# Substitutions in an antibody Fv against an LTD domain-containing protein

The target was an LTD domain-containing protein from a Deltaproteobacteria bacterium: MAVLAGCERAPLPLECEQIPSGAIAVTEVRGPQSGADTWGQWIEIANTTQESLGLAGLVLEIYKLDGSGRHQMVVRDHDARLDPGEYYVLGRFPPDSPPPHVDWGFEDDFSGDIYTDAVLEVRSCQQLLDRVVWRNLPSEGSLSYDGRLQPDAALNDDDANWCNDRTPSESDGGTQAGLPGTPKEANHPCE

The starting Fv, numbered sequentially along each chain: VH: EVQLVESGGGLVQPGGSLRLSCAASGFSILKYYMHWVRQAPGQGLEWVAYILAVGGSTSYADSVKGRFTISADTSKNTAYLQMNSLRAEDTAVYYCARLTLERLRGRATKVMEYWGQGTLVTVSS VL: DIQMTQSPSSLSASVGDRVTITCRASQSIYDFLAWYQQKPGKAPKLLIYSADNLESGVPSRFSGSRSGTDFTLTISSLQPEDFATYYCQQNLWFSPYGTFGQGTKVEIK

Modelled complex:
């Protein structure tokens, strides 16, 4: 009797970038919206270092506070880079053709709503880079790290450094609906 | 109006100590990077130290590390520079400055747009 | 630390002259560079940030540019109030402190 190994599909090993812990920080999360909305749901990260970072194989894992409902969202763009002072946005849209405010669409990996109470972990090569926890994600606008502060993976662990960004779009008279947040841009000051 | 006022400078002998204050008004120092920058007579500007009161982050130039300590008292809205083991080369005007993150075309950029008028420290036998 | 090499260390010029001051970073600093003006007995005054953006209230005769690690401050037509010492400062994104160039003194001829 031969013991057959199951053909269990492991996550595809994308070439991953060695990124030091703390080099990437989550800065903004936009969840499900209560009204008309064209901006969608997305997560923004920032480069906290002096170096250009390759993002290929970056993994964002989201789960509920009780540890259930785990989903991984993977940056599969081999050419993705994030320079110092820049922001990268992963959104619930198809990959490769997301709207202009989103750099990578994660819909193929996770098509559900971003949880209103959640843990989000950012990893590369299985190394934890940043971990954020939120409760009561706003249903209008986004949860935003205070734009007075430089992005920082330790300071973004303090709820006092976050606020709800309810800033209206400034100059867009077009077809957009909903409060946009600051995707791919520096956050507004909290207060 | 944003204002920064330094005080505490003076004449001190080598090996002595001095504490500089930077009193801020028109904003809370809690979430701003507060800096000390010094200028020796006839010389250029040299960054000395910073503090971010939220989170307690500090950093020092190699020339002062181990001898100077930066701190902040948010209830008095004041940053401090404790200078110990002073040397002749520490003789300088000491400026306090606020680093602000500004948005430029959606990007954060660093701006040191607010400076105090400086306080003179002379280290001499 | 990133070193900023500023040149020239001094220059003499007449009112109306075009003045160019350069600053070279020892490694890439992207556009994270500021220019300051300082007059005797006064604190430095910010002129330009992010390499080429004028601070509010700064006259348009001042401009900044970048080519790789080389940065240039230009005064297109020098005025009497522009005789001062000029400093560049790198202010990298990650590090909330930055290194200054040694300064360029602009003197009246």
């Amino acid at each position: 009797m031969a013991v057959l190994a199951g053909c269990e599909r492991a996550p595809l090993p994308l070439e991953c970038e060695q990124i030091p812990s703390g080099a990437i920080a989550v800065t903004e999360v936009r969840g499900p919206q209560s009204g008309a909305d064209t901006w969608g749901q997305w997560i923004e990260i920032a480069n906290t270092t002096q170096e250009s970072l390759g993002l290929a194989g970056l993994v964002l894992e989201i789960y509920k506070l009780d540890g259930s409902g785990r989903h991984q969202m993977v940056v599969r763009d081999h050419d993705a880079r994030l320079d110092p002072g820049e922001y990268y946005v992963l959104g619930r849209f198809p990959p490769d053709s997301p709207p202009p405010h989103v750099d990578w669409g994660f819909e193929d990996d996770f098509s559900g709503d971003i949880y209103t109470d959640a843990v989000l972990e950012v990893r590369s090569c299985q190394q934890l880079l940043d971990r954020v926890v939120w409760r009561n994600l706003p249903s209008e606008g986004s949860l935003s790290y205070d734009g007075r502060l430089q992005p920082d993976a330790a300071l973004n662990d303090d709820d006092a450094n976050w606020c709800n960004d309810r800033t209206p779009s400034e100059s867009d008279g077009g077809t957009q609906a909903g409060l946009p947040g600051t995707p791919k841009e520096a956050n507004h000051p909290c207060e | 109006e944003v204002q920064l006022v330094e005080s505490g400078g003076g004449l001190v002998q080598p090996g002595g100590s001095l504490r500089l204050s930077c009193a801020a008004s028109g904003f809370s120092i809690l979430k701003y990077y507060m800096h000390w920058v010094r200028q020796a007579p006839g010389q250029g500007l040299e960054w000395v130290a910073y503090i971010l009161a939220v989170g307690g982050s500090t950093s020092y130039a190699d020339s002062v590390k181990g001898r100077f300590t930066i701190s902040a008292d948010t209830s008095k809205n004041t940053a401090y520079l404790q200078m110990n083991s002073l040397r002749a080369e520490d003789t300088a005007v000491y400026y306090c400055a606020r680093l602000t993150l500004e948005r430029l075309r959606g990007r954060a950029t660093k701006v040191m747009e607010y400076w105090g008028q400086g306080t003179l420290v002379t280290v001499s036998s | 630390d990133i070193q900023m090499t500023q040149s020239p260390s001094s220059l003499s010029a007449s009112v109306g002259d075009r003045v160019t001051i350069t600053c070279r970073a020892s490694q890439s600093i992207y556009d994270f560079l500021a220019w300051y003006q300082q007059k005797p007995g006064k604190a430095p005054k910010l002129l330009i940030y992010s390499a080429d953006n004028l601070e509010s209230g700064v006259p348009s005769r001042f401009s900044g540019s970048r080519s790789g690690t080389d940065f240039t401050l230009t005064i297109s037509s020098l005025q009497p109030e522009d005789f001062a010492t000029y400093y560049c400062q790198q202010n990298l994104w990650f590090s909330p402190y930055g290194t200054f160039g040694q300064g360029t003194k602009v003197e009246i001829k």

All structures and binding outcomes here were computed, not measured.

## Heavy R103K, light Q27P and light F32K

Heavy R103 formed a salt bridge with target E185, hydrogen-bonded to the A186 backbone and touched H188. Light F32 rested on target P84, while light Q27 had no consistent contact. Versus the reference, initially the starting design, this candidate was predicted to be a much weaker binder.

It could not be placed reliably on the target. Lysine may be a poor partner for the nonpolar P84 ring, but no substitution could be singled out.

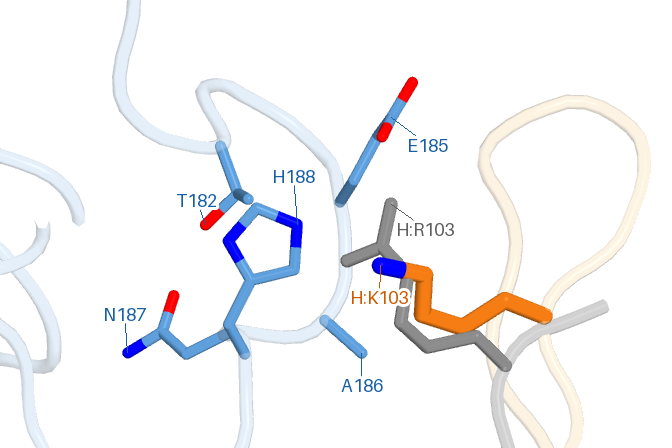
Heavy R103K near target E185, A186 and H188, with the old side chain gray, the new one orange and target residues blue. Dashes in these pictures mark polar contacts in a single prediction; only those that persist from model to model count as bonds in the text.

## Light F94L

Light F94, in CDR-L3, lay against target T49 and Q50 and hydrogen-bonded to Q150 through its backbone. The predicted affinity conferred by F94L exceeded that of the reference.

Leucine touched T48 and Q150 instead, without the hydrogen bond. A smaller, nonaromatic side chain may fit more easily between these polar loops. F94L became the reference.

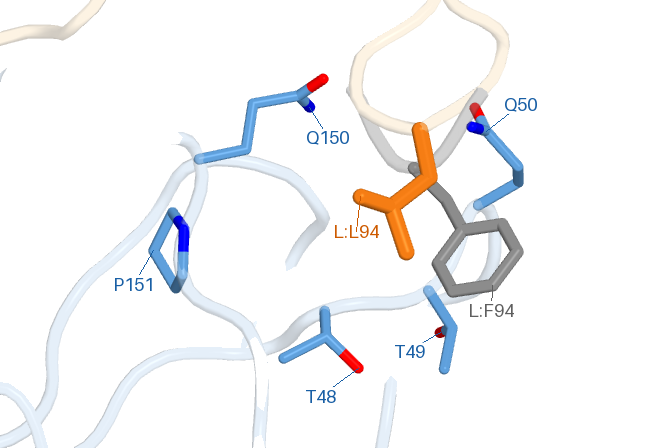
Light F94L among target T48, T49, Q50 and Q150.

## Heavy G106Y

Heavy G106, in CDR-H3, shared a backbone hydrogen bond with target A186. Following G106Y, the target was expected to be bound worse than by the reference.

The bond moved to K184, heavy A108 gained a backbone bond with target G85, and heavy V54 lost contact with target L149. The tyrosine apparently shifted the loop without finding steady packing of its own, and was not kept.

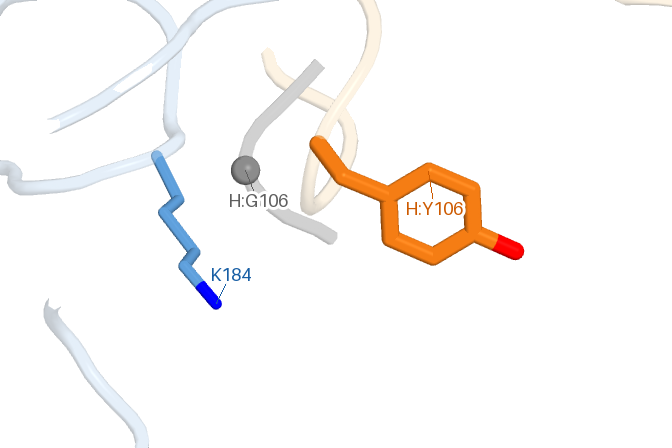
Heavy G106Y beside target K184, with the old binder laid onto the new pose.

## Heavy G55A

Heavy G55, in CDR-H2, only grazed target L155. The computed call on G55A was much worse.

The model found no dependable binding arrangement. So faint a contact does not explain this, but glycine permits backbone angles that other residues resist, and the loop may need them.

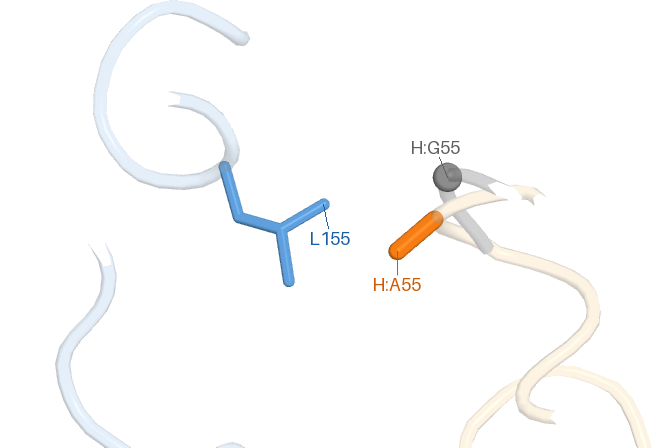
Heavy G55A near target L155, with the variant laid onto the earlier design's pose.

## Heavy Y33H

Heavy Y33, in CDR-H1, leaned on target Q150. Versus the reference, the Y33H candidate was probably a far weaker binder.

Histidine hardly reached Q150, and light L94 lost touch with it too. Heavy R107 and A108 engaged target G85, while heavy R103 let go of H188 and heavy G106 lost its bond to A186. The smaller ring may have left Q150 short of partners. F94L remained the reference.

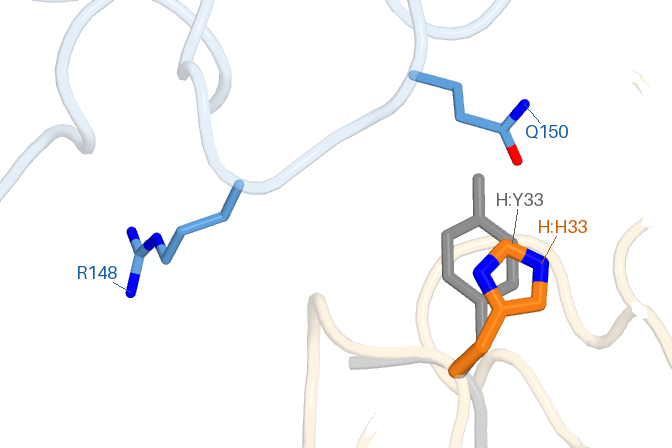
Heavy Y33H beside target R148 and Q150.

## Heavy Y33H, heavy G106Y and light L94I

In the reference, heavy Y33 touched target Q150, heavy G106 bonded to the A186 backbone, and light L94 contacted T48 and Q150. The modelled affinity of this combination surpassed that of the reference.

H33 made no lasting contact, but heavy K110 now touched and hydrogen-bonded to Q150, possibly standing in for the lost tyrosine. Y106 lay against K184 and bonded to its backbone, and heavy A108 bonded to G85. Light I94 contacted T49 and Q50, with a backbone bond to Q50. The heavy V54 contact with L149 and heavy R103 contact with H188 disappeared.

Both heavy substitutions had hurt alone, so their effects seemed to depend on context, although L94I was never tested separately. All three were carried forward.

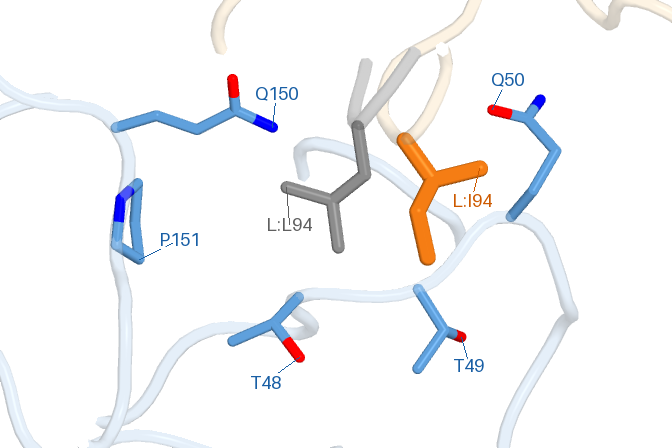
Light L94I among target T48, T49, Q50 and Q150.

## Heavy R103H, heavy R107Y and light I94L

Heavy R103 engaged target E185 and A186, heavy R107 lay against E86, and light I94 sat on T49 and Q50. Following these substitutions, the target was predicted to be bound far worse than by the reference.

No trustworthy complex emerged. Removing two arginines beside acidic residues may have been costly, but their effects could not be separated from the return to leucine.

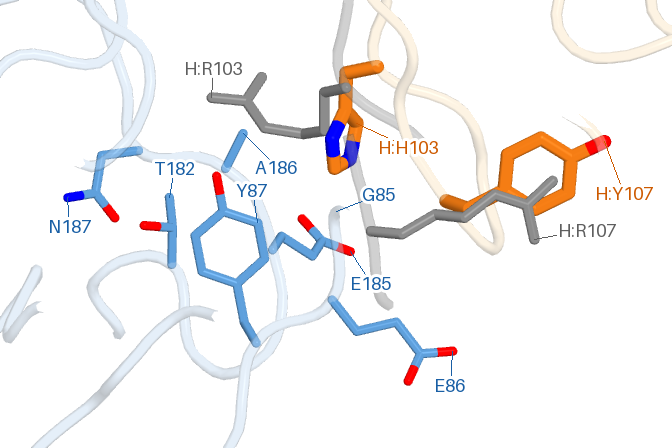
Heavy R103H and R107Y near target E86, E185 and A186, with the variant laid onto the earlier design's pose.

## Heavy L101I, heavy E102K and light I94Q

Heavy L101 touched target Q150, heavy E102 had no regular partner, and light I94 contacted T49 and Q50. For this trio, the predicted call was better.

I101 stayed on Q150 and K102 still lacked a partner. Q94 kept the isoleucine's contacts and added a side-chain hydrogen bond to the Q50 backbone. Heavy Y106 lost its backbone bond to K184, and heavy K110 kept only its hydrogen bond to Q150.

Glutamine's amide plausibly suited this polar loop, and E102K may have complemented the target's overall negative charge, though neither was isolated. This candidate became the reference.

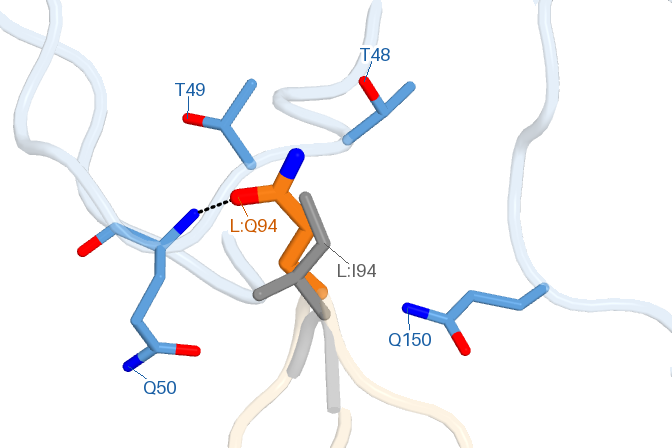
Light I94Q beside target T49, Q50 and Q150.

## Heavy R105H, heavy A108K and light F32N

Heavy R105 skimmed target E185, heavy A108 bonded to the G85 backbone and nestled against Y87, and light F32 covered P84. Versus the reference, this candidate was likely a much weaker binder.

Its position on the target was uncertain. Lysine might have crowded the alanine's site, or asparagine might have left P84 poorly covered. None of the three was retained.

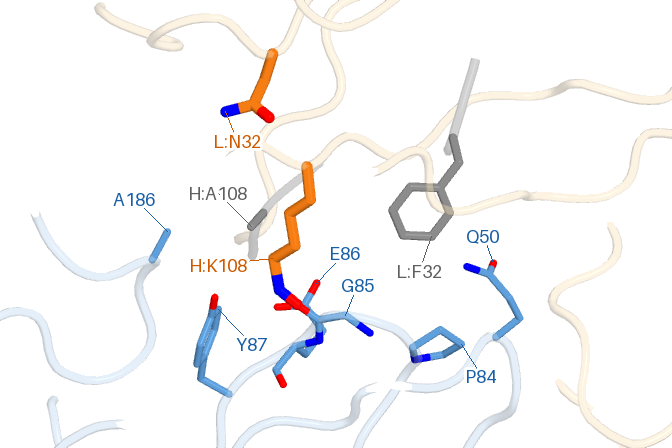
Heavy A108K and light F32N near target P84, G85 and Y87.

## Heavy Y106N, A108E and K110T

Heavy Y106 rested on target K184, A108 met G85 and Y87, and K110 hydrogen-bonded to Q150. The expected affinity with these substitutions fell far below that of the reference.

N106 only brushed K184 and its surroundings, and T110 touched Q150 without bonding. E108 kept the G85 bond, added one to Y87 and reached A186, while light Q94 gained contacts with T48, Q150 and P151. However, heavy R103 lost its bond to A186, light Y30 left D83, and light W93 left T48. Weaker packing at K184 and a more negative loop near an acidic surface may have outweighed the gains.

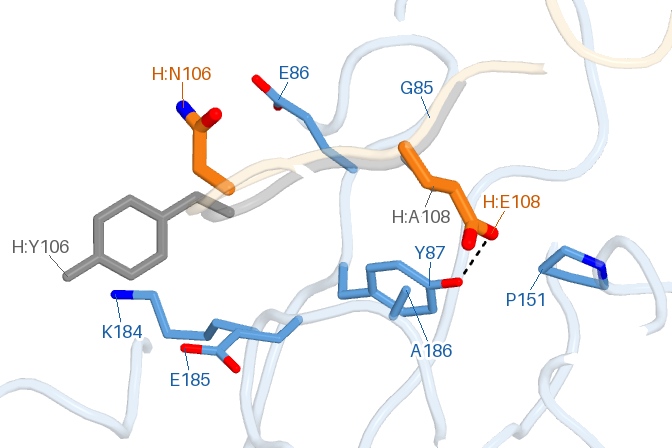
Heavy A108E and Y106N among target G85, Y87, K184 and A186.

## Heavy L52F, heavy K110D and light Y30V

Heavy L52 made a hydrophobic contact with target L149, heavy K110 bonded to Q150, and light Y30 spanned D83 and P84. After these changes, the target was expected to be held much less well than by the reference.

The model could not settle on a complex. Extra bulk at L149, charge reversal near Q150 and a shorter reach toward P84 were all possible causes.

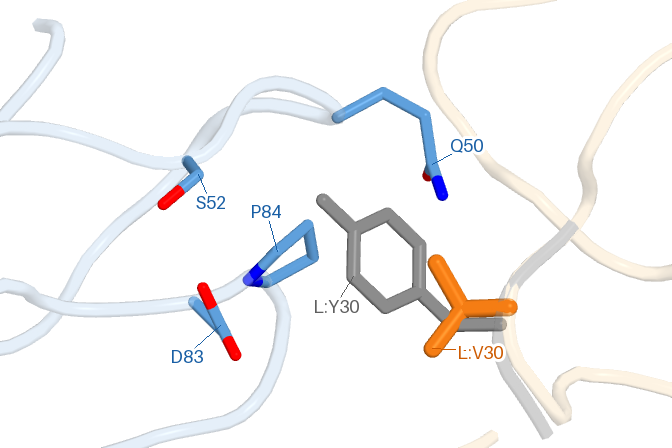
Light Y30V near target D83 and P84, with the variant laid onto the earlier design's pose.

## Heavy Y32V, G55L and Y106F

Heavy Y32 lay against target R148, G55 lightly met L155, and Y106 touched K184. The computed verdict on this set was much worse.

V32 lost R148. L55 made real contact with L155, but heavy L52 came away from L149. F106 stayed on K184 and formed a backbone bond with it. Losing the ring beside R148 may have mattered, as may replacing G55, which had already proved sensitive.

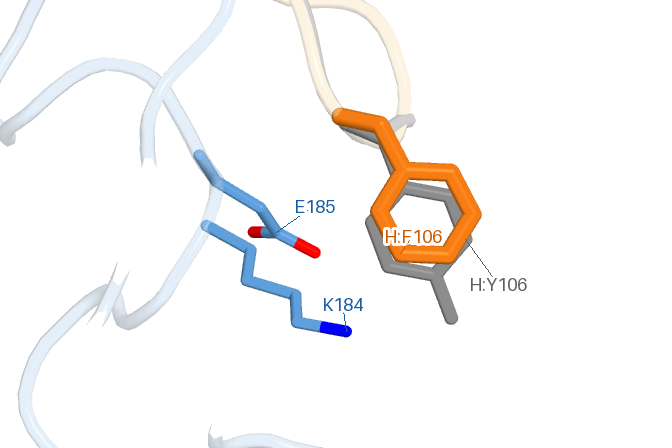
Heavy Y106F beside target K184 and E185.

## Heavy L52G, heavy Y106F and light F32L

Heavy L52, heavy Y106 and light F32 contacted target L149, K184 and P84, respectively. Against the reference, this candidate was predicted to bind far more weakly.

No credible binding geometry was found. Every substitution trimmed a contacting side chain, so lost packing was a reasonable, if unproven, explanation.

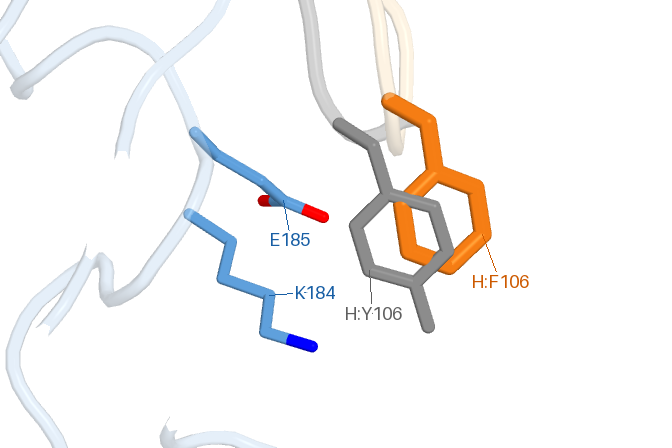
Heavy Y106F near target K184 and E185, with the variant laid onto the earlier design's pose.

## Heavy R103P

Heavy R103 still formed its salt bridge with target E185 and both touched and hydrogen-bonded to A186. The predicted affinity conferred by R103P roughly equalled that of the reference.

Proline gave up the salt bridge and hydrogen bond, and only grazed A186. Those interactions may have contributed little, or a stiffer loop may have compensated. This also cautioned against blaming the earlier R103K and R103H results on that position. The reference kept its arginine.

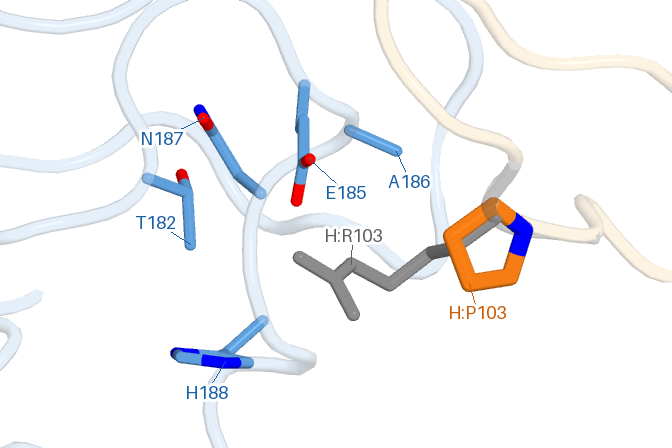
Heavy R103P beside target E185 and A186.

## Heavy R105W

Heavy R105 had only a glancing contact with target E185. Following R105W, binding was predicted to be far worse than with the reference.

The complex could not be modelled with confidence. The old contact did not account for so large an effect, though lost positive charge or a bulky ring disturbing CDR-H3 might have.

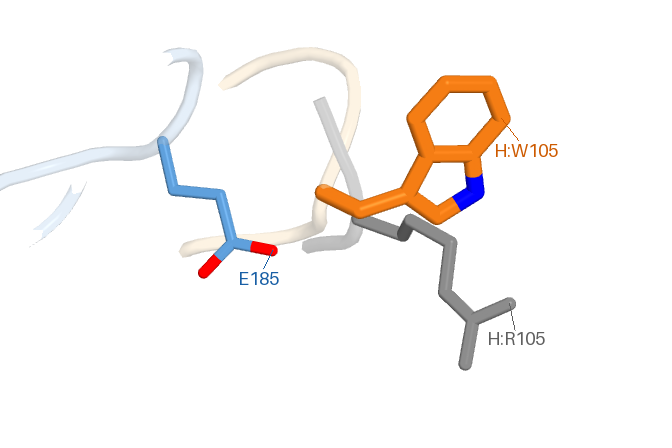
Heavy R105W near target E185, with the variant laid onto the earlier design's pose.

## Heavy L52M, Y106F and R107Q

Heavy L52 sat against target L149, Y106 against K184, and R107 against E86. Here the modelled call was much worse.

No reliable placement resulted. Glutamine removed a positive charge beside E86, and methionine may have fitted L149 less well, but the cause stayed unresolved.

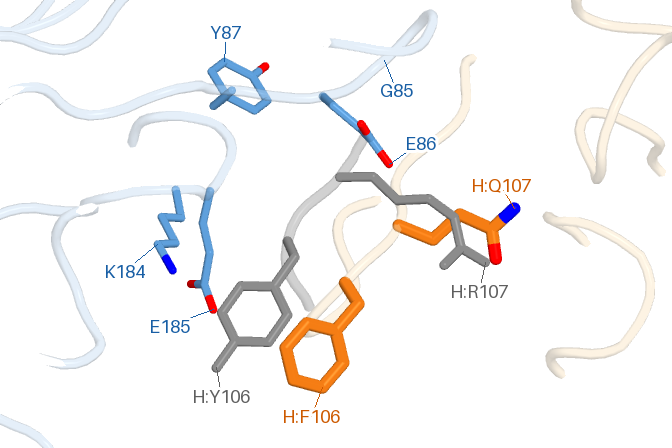
Heavy Y106F and R107Q near target E86 and K184, with the variant laid onto the earlier design's pose.

## The best design and what the target wants

The best candidate carried heavy Y33H, L101I, E102K and G106Y with light F94Q. It had a confidently modelled interface and was predicted to bind far better than the start.

Its sequence was: VH: EVQLVESGGGLVQPGGSLRLSCAASGFSILKYHMHWVRQAPGQGLEWVAYILAVGGSTSYADSVKGRFTISADTSKNTAYLQMNSLRAEDTAVYYCARLTIKRLRYRATKVMEYWGQGTLVTVSS VL: DIQMTQSPSSLSASVGDRVTITCRASQSIYDFLAWYQQKPGKAPKLLIYSADNLESGVPSRFSGSRSGTDFTLTISSLQPEDFATYYCQQNLWQSPYGTFGQGTKVEIK

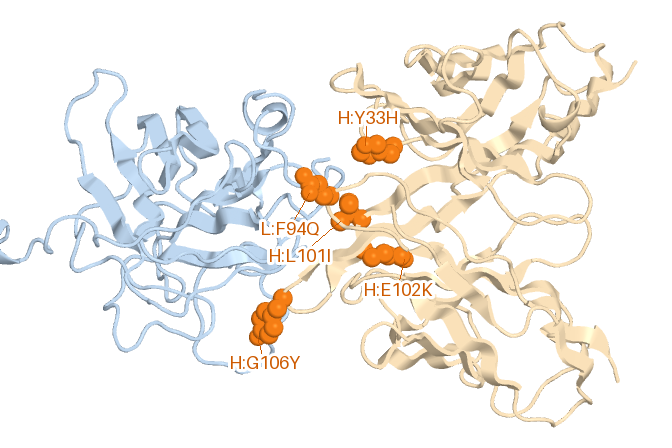
The whole final complex, with the target pale blue, the binder pale orange and side chains that differ from the start as orange spheres.

The predictions favored a binder that surrounded target Q150, with aliphatic heavy I101, hydrogen-bonding heavy K110 and aromatic light W93, which also reached N47, T48 and P84. Along target T49 and Q50, light position 94 did best as glutamine, beside light L92. Heavy K31 paired with target D146 and bonded to A160 and N161, though neither it nor W93 was varied.

Elsewhere, the favored designs had aromatic rings at light 30 and 32 over target P84, at heavy 32 against R148 and at heavy 106 against K184. They kept leucine at heavy 52 for L149, arginine at heavy 107 beside E86 and a small alanine at heavy 108 by G85 and Y87. These preferences came mostly from combined substitutions and remained tentative.

The clearest things to avoid were replacing heavy G55, putting tryptophan at heavy 105, and introducing heavy Y33H or G106Y alone. Acidic substitutions in CDR-H3 also appeared only in disfavored candidates. The salt bridge to target E185, by contrast, was predicted to be dispensable when proline took heavy position 103.